A nanobody against a Calx-beta domain

How does a binder grip a surface that is both greasy and charged? Our target, a Calx-beta domain-containing protein from Flavobacteriaceae, poses that problem. Its strands display isoleucines and aromatic rings close to arginines and glutamates, so a partner must cover hydrocarbon without stranding a charge.

The target sequence is: MRKTYRYRDLDFPVDDATEVKLTVEFLSDGGIAETLIYRSIGNNPKISDSGTELIGTGAELRGKITICITEATNSNLNEDEIRVRYLLNDTLMVEHHNLKSEEINPTIILFLKFPMP

We start from this nanobody: EVQLVESGGGTVQPGGSLRLSCEVSGTSDIILGLGWDRQAPGKQRELVATITLVGGTNYADSVKGRFAISRDKDKNTVYLEMNNLKPEDTAVYYCDVALASLVTGEEYRSWGQGTQVTVSS

Numbering runs sequentially along each chain, without an antibody scheme. Every structure and verdict here comes from computation, not measurement. All substitutions are in the nanobody, and each mutant is built on and compared with the baseline, the best design so far.

Mutant 1. We begin in CDR2 with L53->Y, where the leucine rests against target L36 and I69. Relative to the baseline, predicted binding persists about unchanged. The tyrosine keeps L36 but gives up I69, so the larger ring apparently buys nothing. We keep leucine.

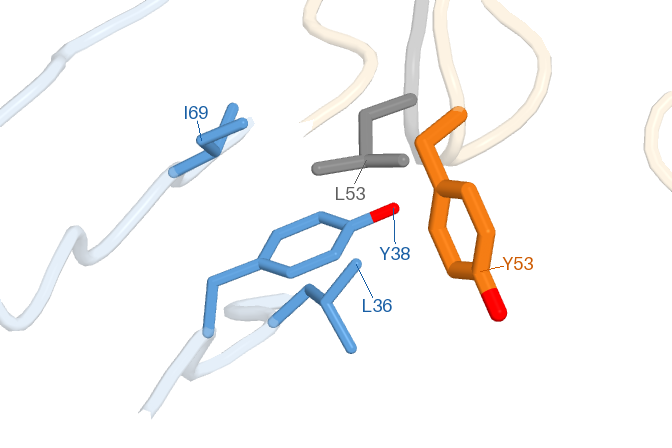
L53->Y near target L36, Y38 and I69, with the old side chain gray, the new one orange and target residues blue. The close-ups each come from a single predicted structure, whose polar contacts are dashed; only those that persist from model to model count as bonds in the text.

Mutant 2. Next is L102->W in CDR3. The leucine touches target K64 and makes a backbone-to-backbone hydrogen bond with I65. Modelled binding comes out about equal to the baseline. Tryptophan preserves that bond and trades K64 for target Y38, R39 and S40, while binder L53 gains Y38. The exchange seems even, and leucine stays.

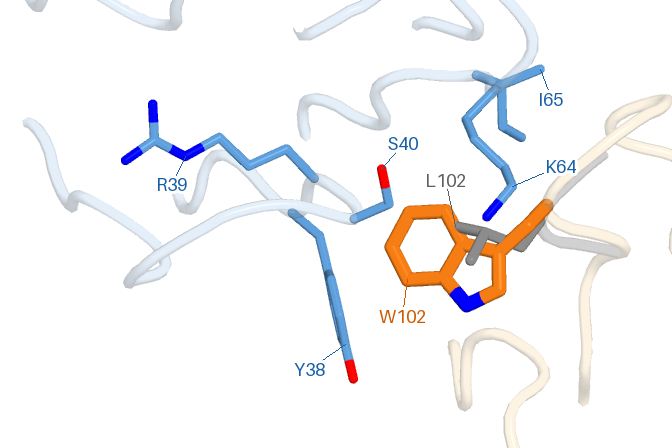
L102->W with target Y38, R39, S40, K64 and I65.

Mutant 3. In CDR1, L32->F replaces a leucine that only grazes target I67 and I69. The substitution is predicted to leave affinity much as it is. Phenylalanine settles against target I69 and I109, and binder L53 and L102 gain contacts, though L102 leaves target K64. More contact need not mean a better design, and the baseline stands.

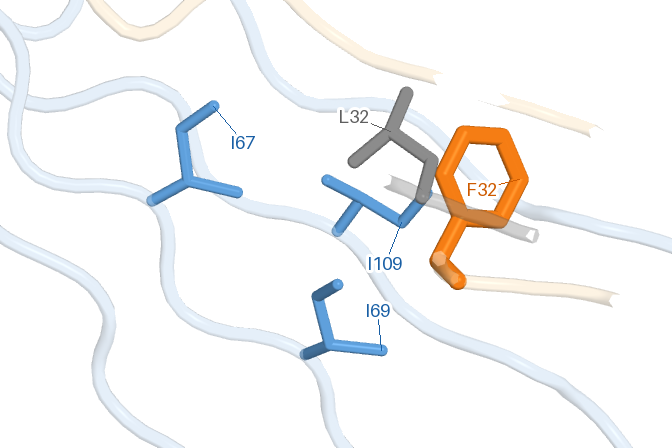
L32->F beside target I67, I69 and I109.

Mutant 4. G56->Y adds a side chain to a CDR2 glycine whose backbone hydrogen-bonds to target E71. In silico, affinity improves over the baseline. The ring lies against target R2 and E71, binder L53 now supplies a backbone bond to E71, and binder L32 meets target I69 and I109. Tyrosine plausibly covers the long charged side chains and seats the neighbouring loops better. Y56 joins the baseline.

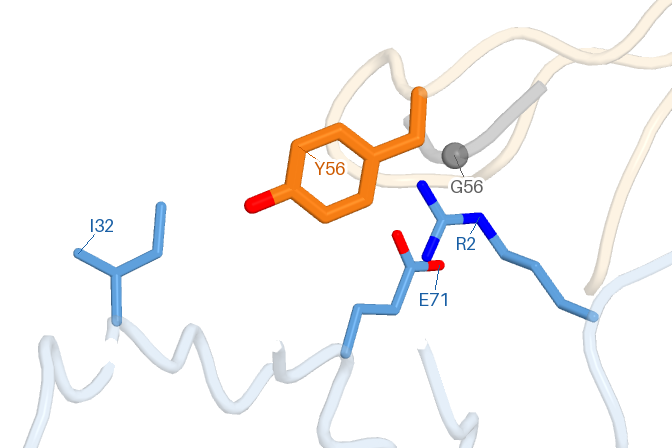
G56->Y with target R2, I32 and E71.

Mutant 5. We revisit L32->F, now that the leucine contacts target I69 and I109. Against the new baseline, computed binding holds about steady. Phenylalanine touches the same residues, suggesting that leucine already does the job, and leucine remains.

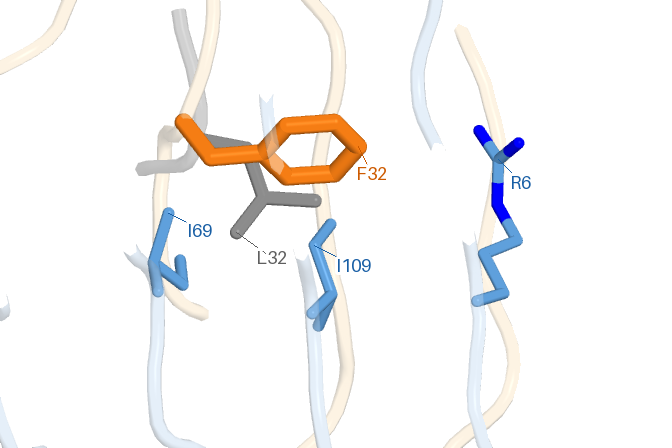
L32->F with target R6, I69 and I109.

Mutant 6. Y56->E puts an acid in place of the ring lying against target R2 and E71. Predicted binding comes out weaker than the baseline. Glutamate forms a salt bridge with R2 but also approaches the negative E71, and the contacts that binder L32 and L53 gained with tyrosine vanish. Repulsion and lost packing probably outweigh the bridge, so Y56 stays.

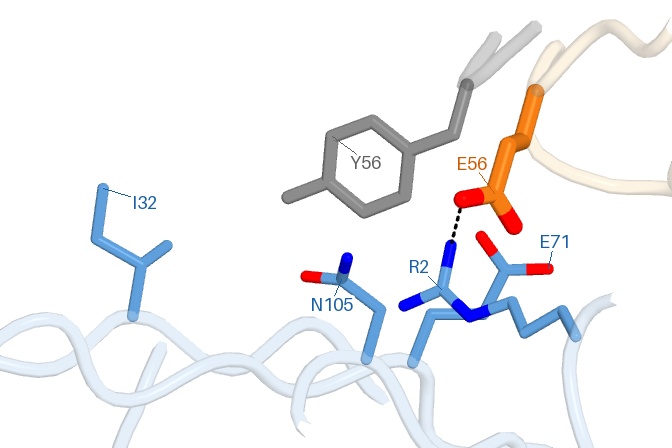
Y56->E near target R2, I32, E71 and N105.

Mutant 7. E107->P changes a CDR3 glutamate that forms salt bridges with target R6 and R8 and touches F111. The substitution severely compromises predicted affinity, and we discard it. The model cannot place this nanobody reliably. Proline removes the charge and constrains the backbone, and either could be responsible.

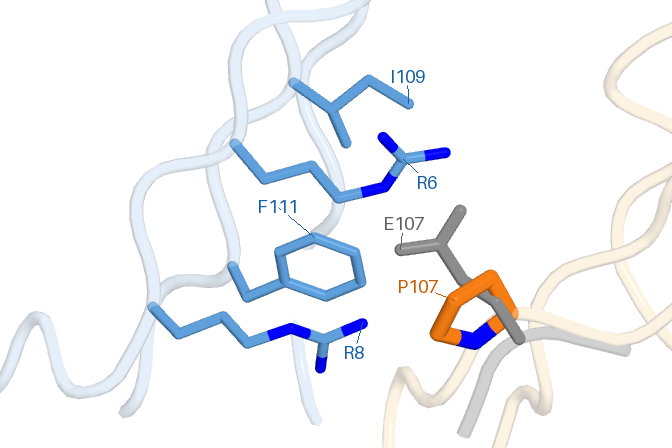
E107->P laid onto the earlier design's pose, with target R6, R8, I109 and F111.

Mutant 8. T52->S trims a CDR2 threonine that both touches and hydrogen-bonds to target E71. Computed affinity is on par with the baseline. Serine keeps the hydrogen bond without the packing, so the hydroxyl looks more useful than the methyl. We retain threonine.

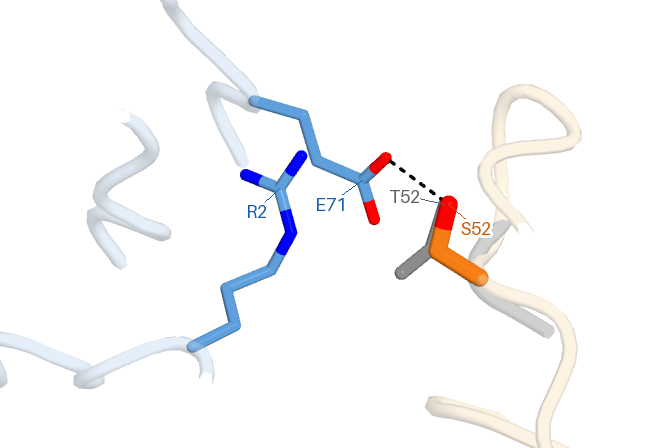
T52->S with target R2 and E71.

Mutant 9. Now consider G105->W, at a CDR3 glycine whose backbone hydrogen-bonds to target R8. Relative to the baseline, predicted binding deteriorates sharply. No trustworthy arrangement of the complex emerges. The loop may need glycine's small size or its backbone freedom, and glycine stays.

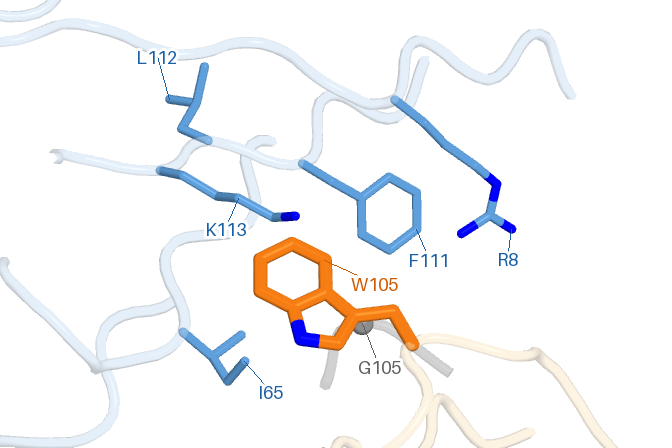
G105->W near target R8, I65, F111 and K113.

Mutant 10. Y56->V offers a small branched hydrocarbon where the ring meets target R2 and E71. Modelled binding comes out weaker than the baseline. Valine still touches both, but binder L32 loses target I69 and I109, and binder L53 loses its bond to E71. Tyrosine's broad face seems to support the wider interface, so we keep it.

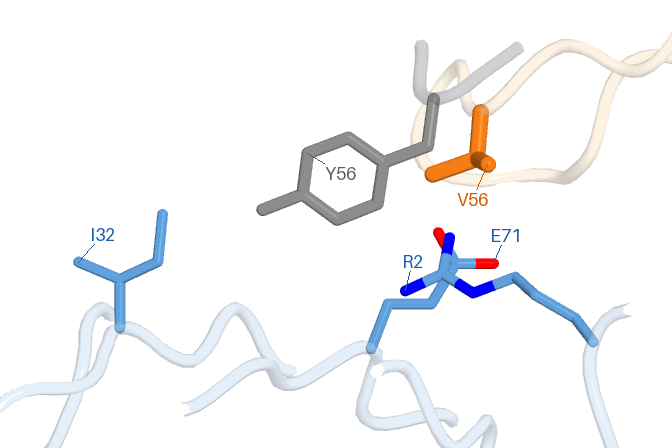
Y56->V with target R2, I32 and E71.

Mutant 11. Here L102->D and G105->W come together. The leucine now contacts target Y38 and I67 and bonds to the I65 backbone, while the glycine bonds to target R8. The pair greatly compromises predicted affinity and is dropped. The binding geometry is uncertain, and because G105->W is so damaging alone, we learn little about the aspartate.

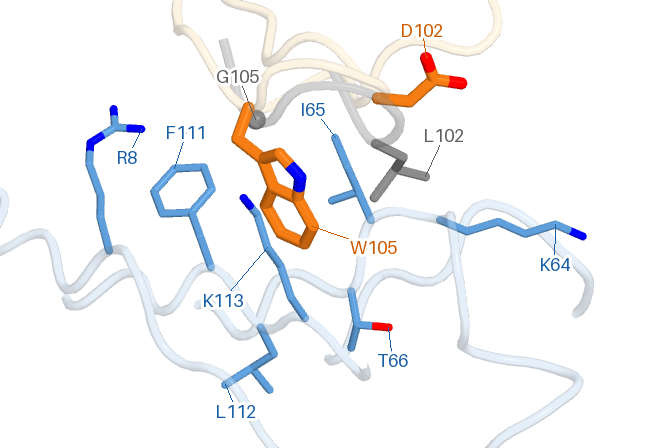
L102->D and G105->W with target R8, K64, I65 and F111.

Mutant 12. L102->W with G105->D alters the same leucine, beside target Y38, I67 and I65, and the same glycine, bonded to target R8. In silico, affinity falls far below the baseline. Aspartate keeps the backbone bond, adds a salt bridge to R8 and touches target F111. Tryptophan reaches target Y38, R39 and S40 but lacks the I65 bond, and binder L32 loses target I69. Tryptophan was tolerated on an earlier baseline, so suspicion falls on replacing glycine, without proof. Neither is kept.

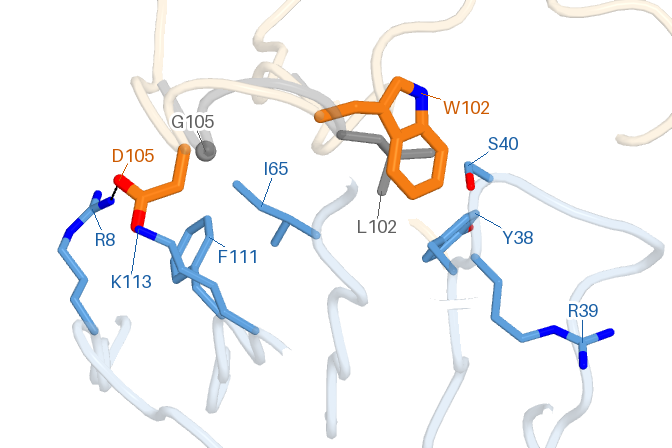
L102->W and G105->D with target R8, Y38, R39, S40, I65 and F111.

Mutant 13. L102->Q puts a neutral amide in place of that leucine, next to target Y38, I67 and I65. Relative to the baseline, predicted binding improves. Glutamine preserves those contacts, touches target K64 and adds side-chain hydrogen bonds to the backbone of Y38 and I65. It probably satisfies polar groups that leucine cannot. Q102 is carried forward.

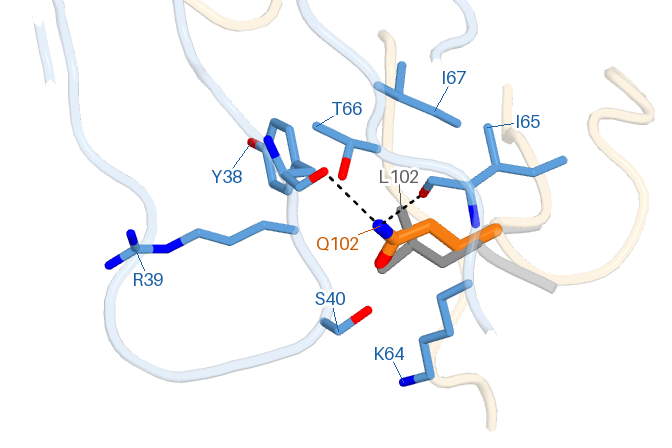
L102->Q among target Y38, K64, I65 and I67.

Mutant 14. G55->K and Y56->R add positive charge to CDR2, where the glycine has no lasting target contact and the tyrosine covers target R2 and E71. Computed binding comes out much weaker than the baseline. Lysine finds no steady partner, and arginine bridges to E71 but sits near the positive R2. Binder L32 shifts from target I69 to I67, and binder L53 and V54 lose contacts. Repulsion may contribute, though we cannot divide the blame. Both are dropped.

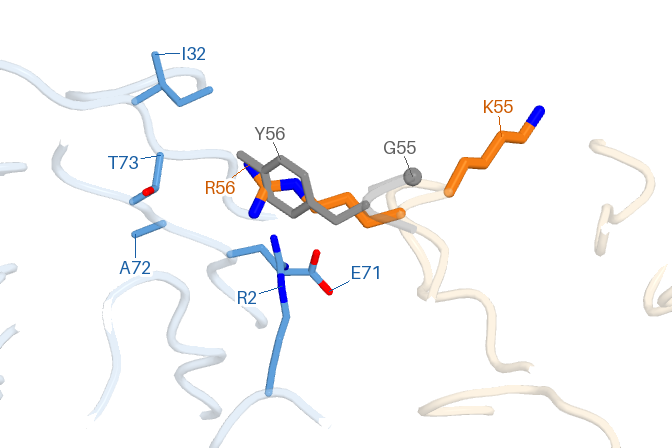
G55->K and Y56->R with target R2, I32, E71 and T73.

Mutant 15. G55->S and G105->F replace the largely unengaged CDR2 glycine and the CDR3 glycine bonded to target R8. Together they are predicted to cut affinity drastically, and we keep neither. The model gives no dependable pose. The result fits the other replacements of G105, but serine's share is unknown.

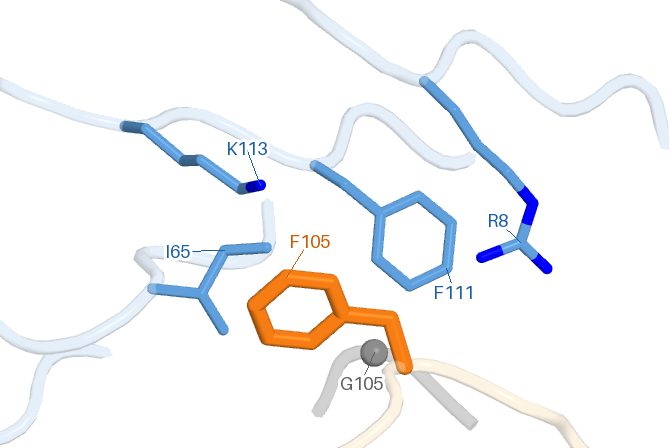
G105->F near target R8, I65, F111 and K113.

Mutant 16. S101->F enlarges a CDR3 serine that just brushes target I67. In silico, affinity declines steeply from the baseline. The ring only skims target I65, while binder L32 moves from target I69 to I67, and binder L53 and V54 lose target E71 and E34, respectively. The cost may be an indirect shift of the loops. Serine stays.

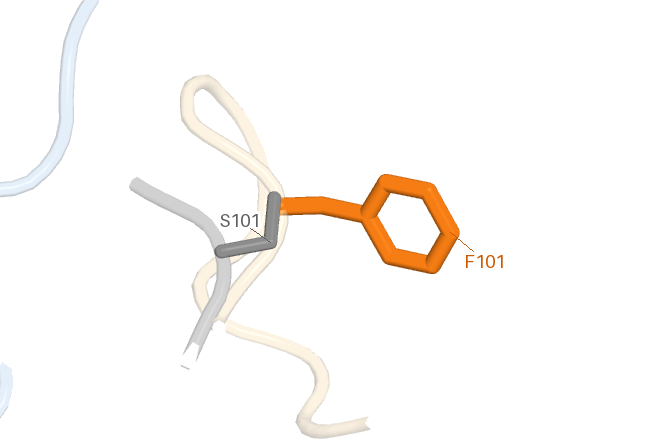
S101->F, with no target residue close enough to be drawn.

Mutant 17. Y56->R, at the ring covering target R2 and E71, is paired with A100->L, at a CDR3 alanine scarcely reaching target I67. Relative to the baseline, modelled binding deteriorates. Arginine leaves R2, touches E71 and hydrogen-bonds to the target A72 backbone. Leucine meets target I67 and F111, while binder Q102 loses I67. Losing tyrosine is a plausible cause, but leucine's effect is not isolated. Both are set aside.

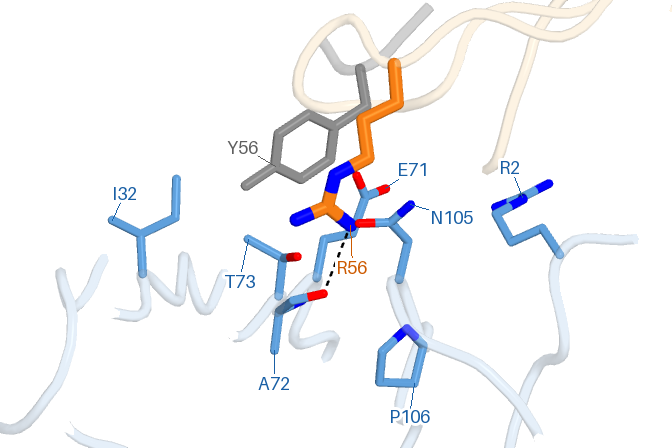
Y56->R with target R2, E71, A72 and T73.

Mutant 18. V54->T accompanies A100->I. The CDR2 valine touches target E34 and E71, with a backbone bond to E71, and the alanine lies just within reach of target I67. Predicted binding comes out stronger than the baseline. Threonine keeps valine's contacts and adds a side-chain hydrogen bond to E71. Isoleucine spans target I67, I109 and F111, as binder Q102 releases I67. Each suits its surroundings chemically, but neither earns separate credit. Both enter the baseline.

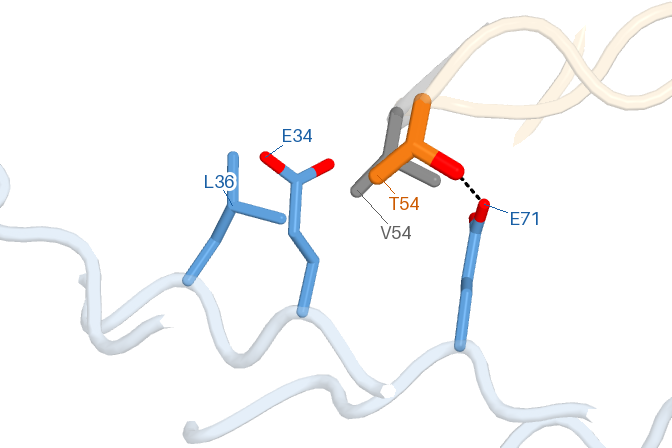
V54->T with target E34, L36 and E71.

Mutant 19. I30->L moves the branch point of a CDR1 side chain that leans on target Y38 and I67. The substitution compromises predicted affinity. Leucine keeps both contacts and adds target I69, while binder Q102 loses target K64. These contacts do not clearly explain the decline. Isoleucine stays.

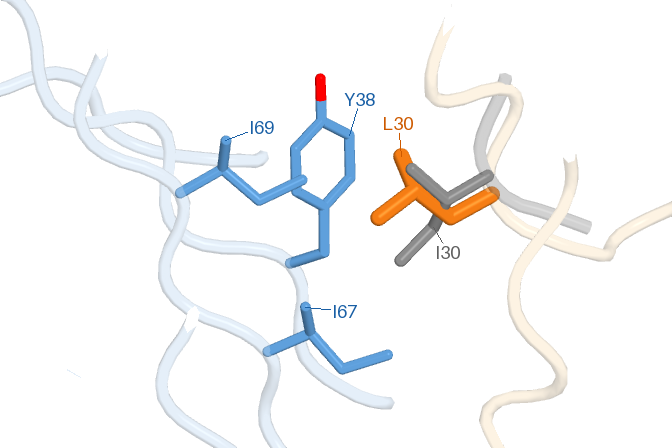
I30->L beside target Y38, I67 and I69.

The best design overall is mutant 18, carrying V54->T, G56->Y, A100->I and L102->Q. Its modelled interface is confident, and it is predicted to bind far better than the starting nanobody.

Its sequence is: EVQLVESGGGTVQPGGSLRLSCEVSGTSDIILGLGWDRQAPGKQRELVATITLTGYTNYADSVKGRFAISRDKDKNTVYLEMNNLKPEDTAVYYCDVALISQVTGEEYRSWGQGTQVTVSS

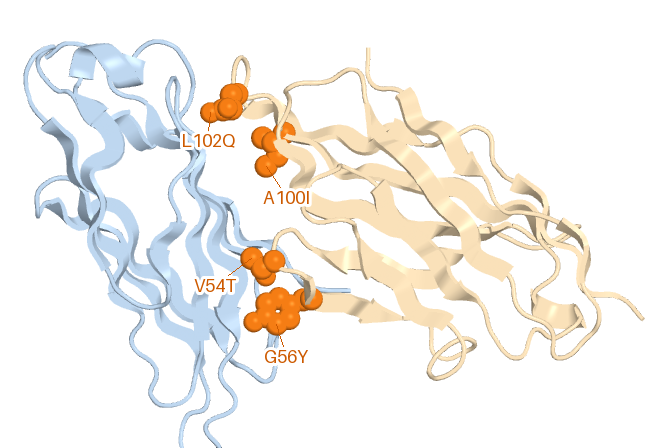
The whole final complex, target pale blue and binder pale orange, with side chains that differ from the start as orange spheres.

So what does this target want? Over its hydrophobic patch of Y38, I67, I69, I109 and F111, the predictions favor aliphatic side chains: binder I30, L32, L53 and I100. Aromatic rings at 32 and 53 add nothing evident. Around target E71 they favor neutral hydrogen bonding, from binder T52 (or serine) and T54, with Y56 covering both E71 and R2. Binder T54 and I100 are supported only as a pair.

In CDR3, the predictions favor Q102 to reach the target backbone, glycine at 105 and E107 facing target R6 and R8. They argue against proline at 107, a bulky ring at 101, leucine at 30, and a small or charged replacement for Y56. Every mutant that replaces G105 fares far worse, even one that gains a salt bridge.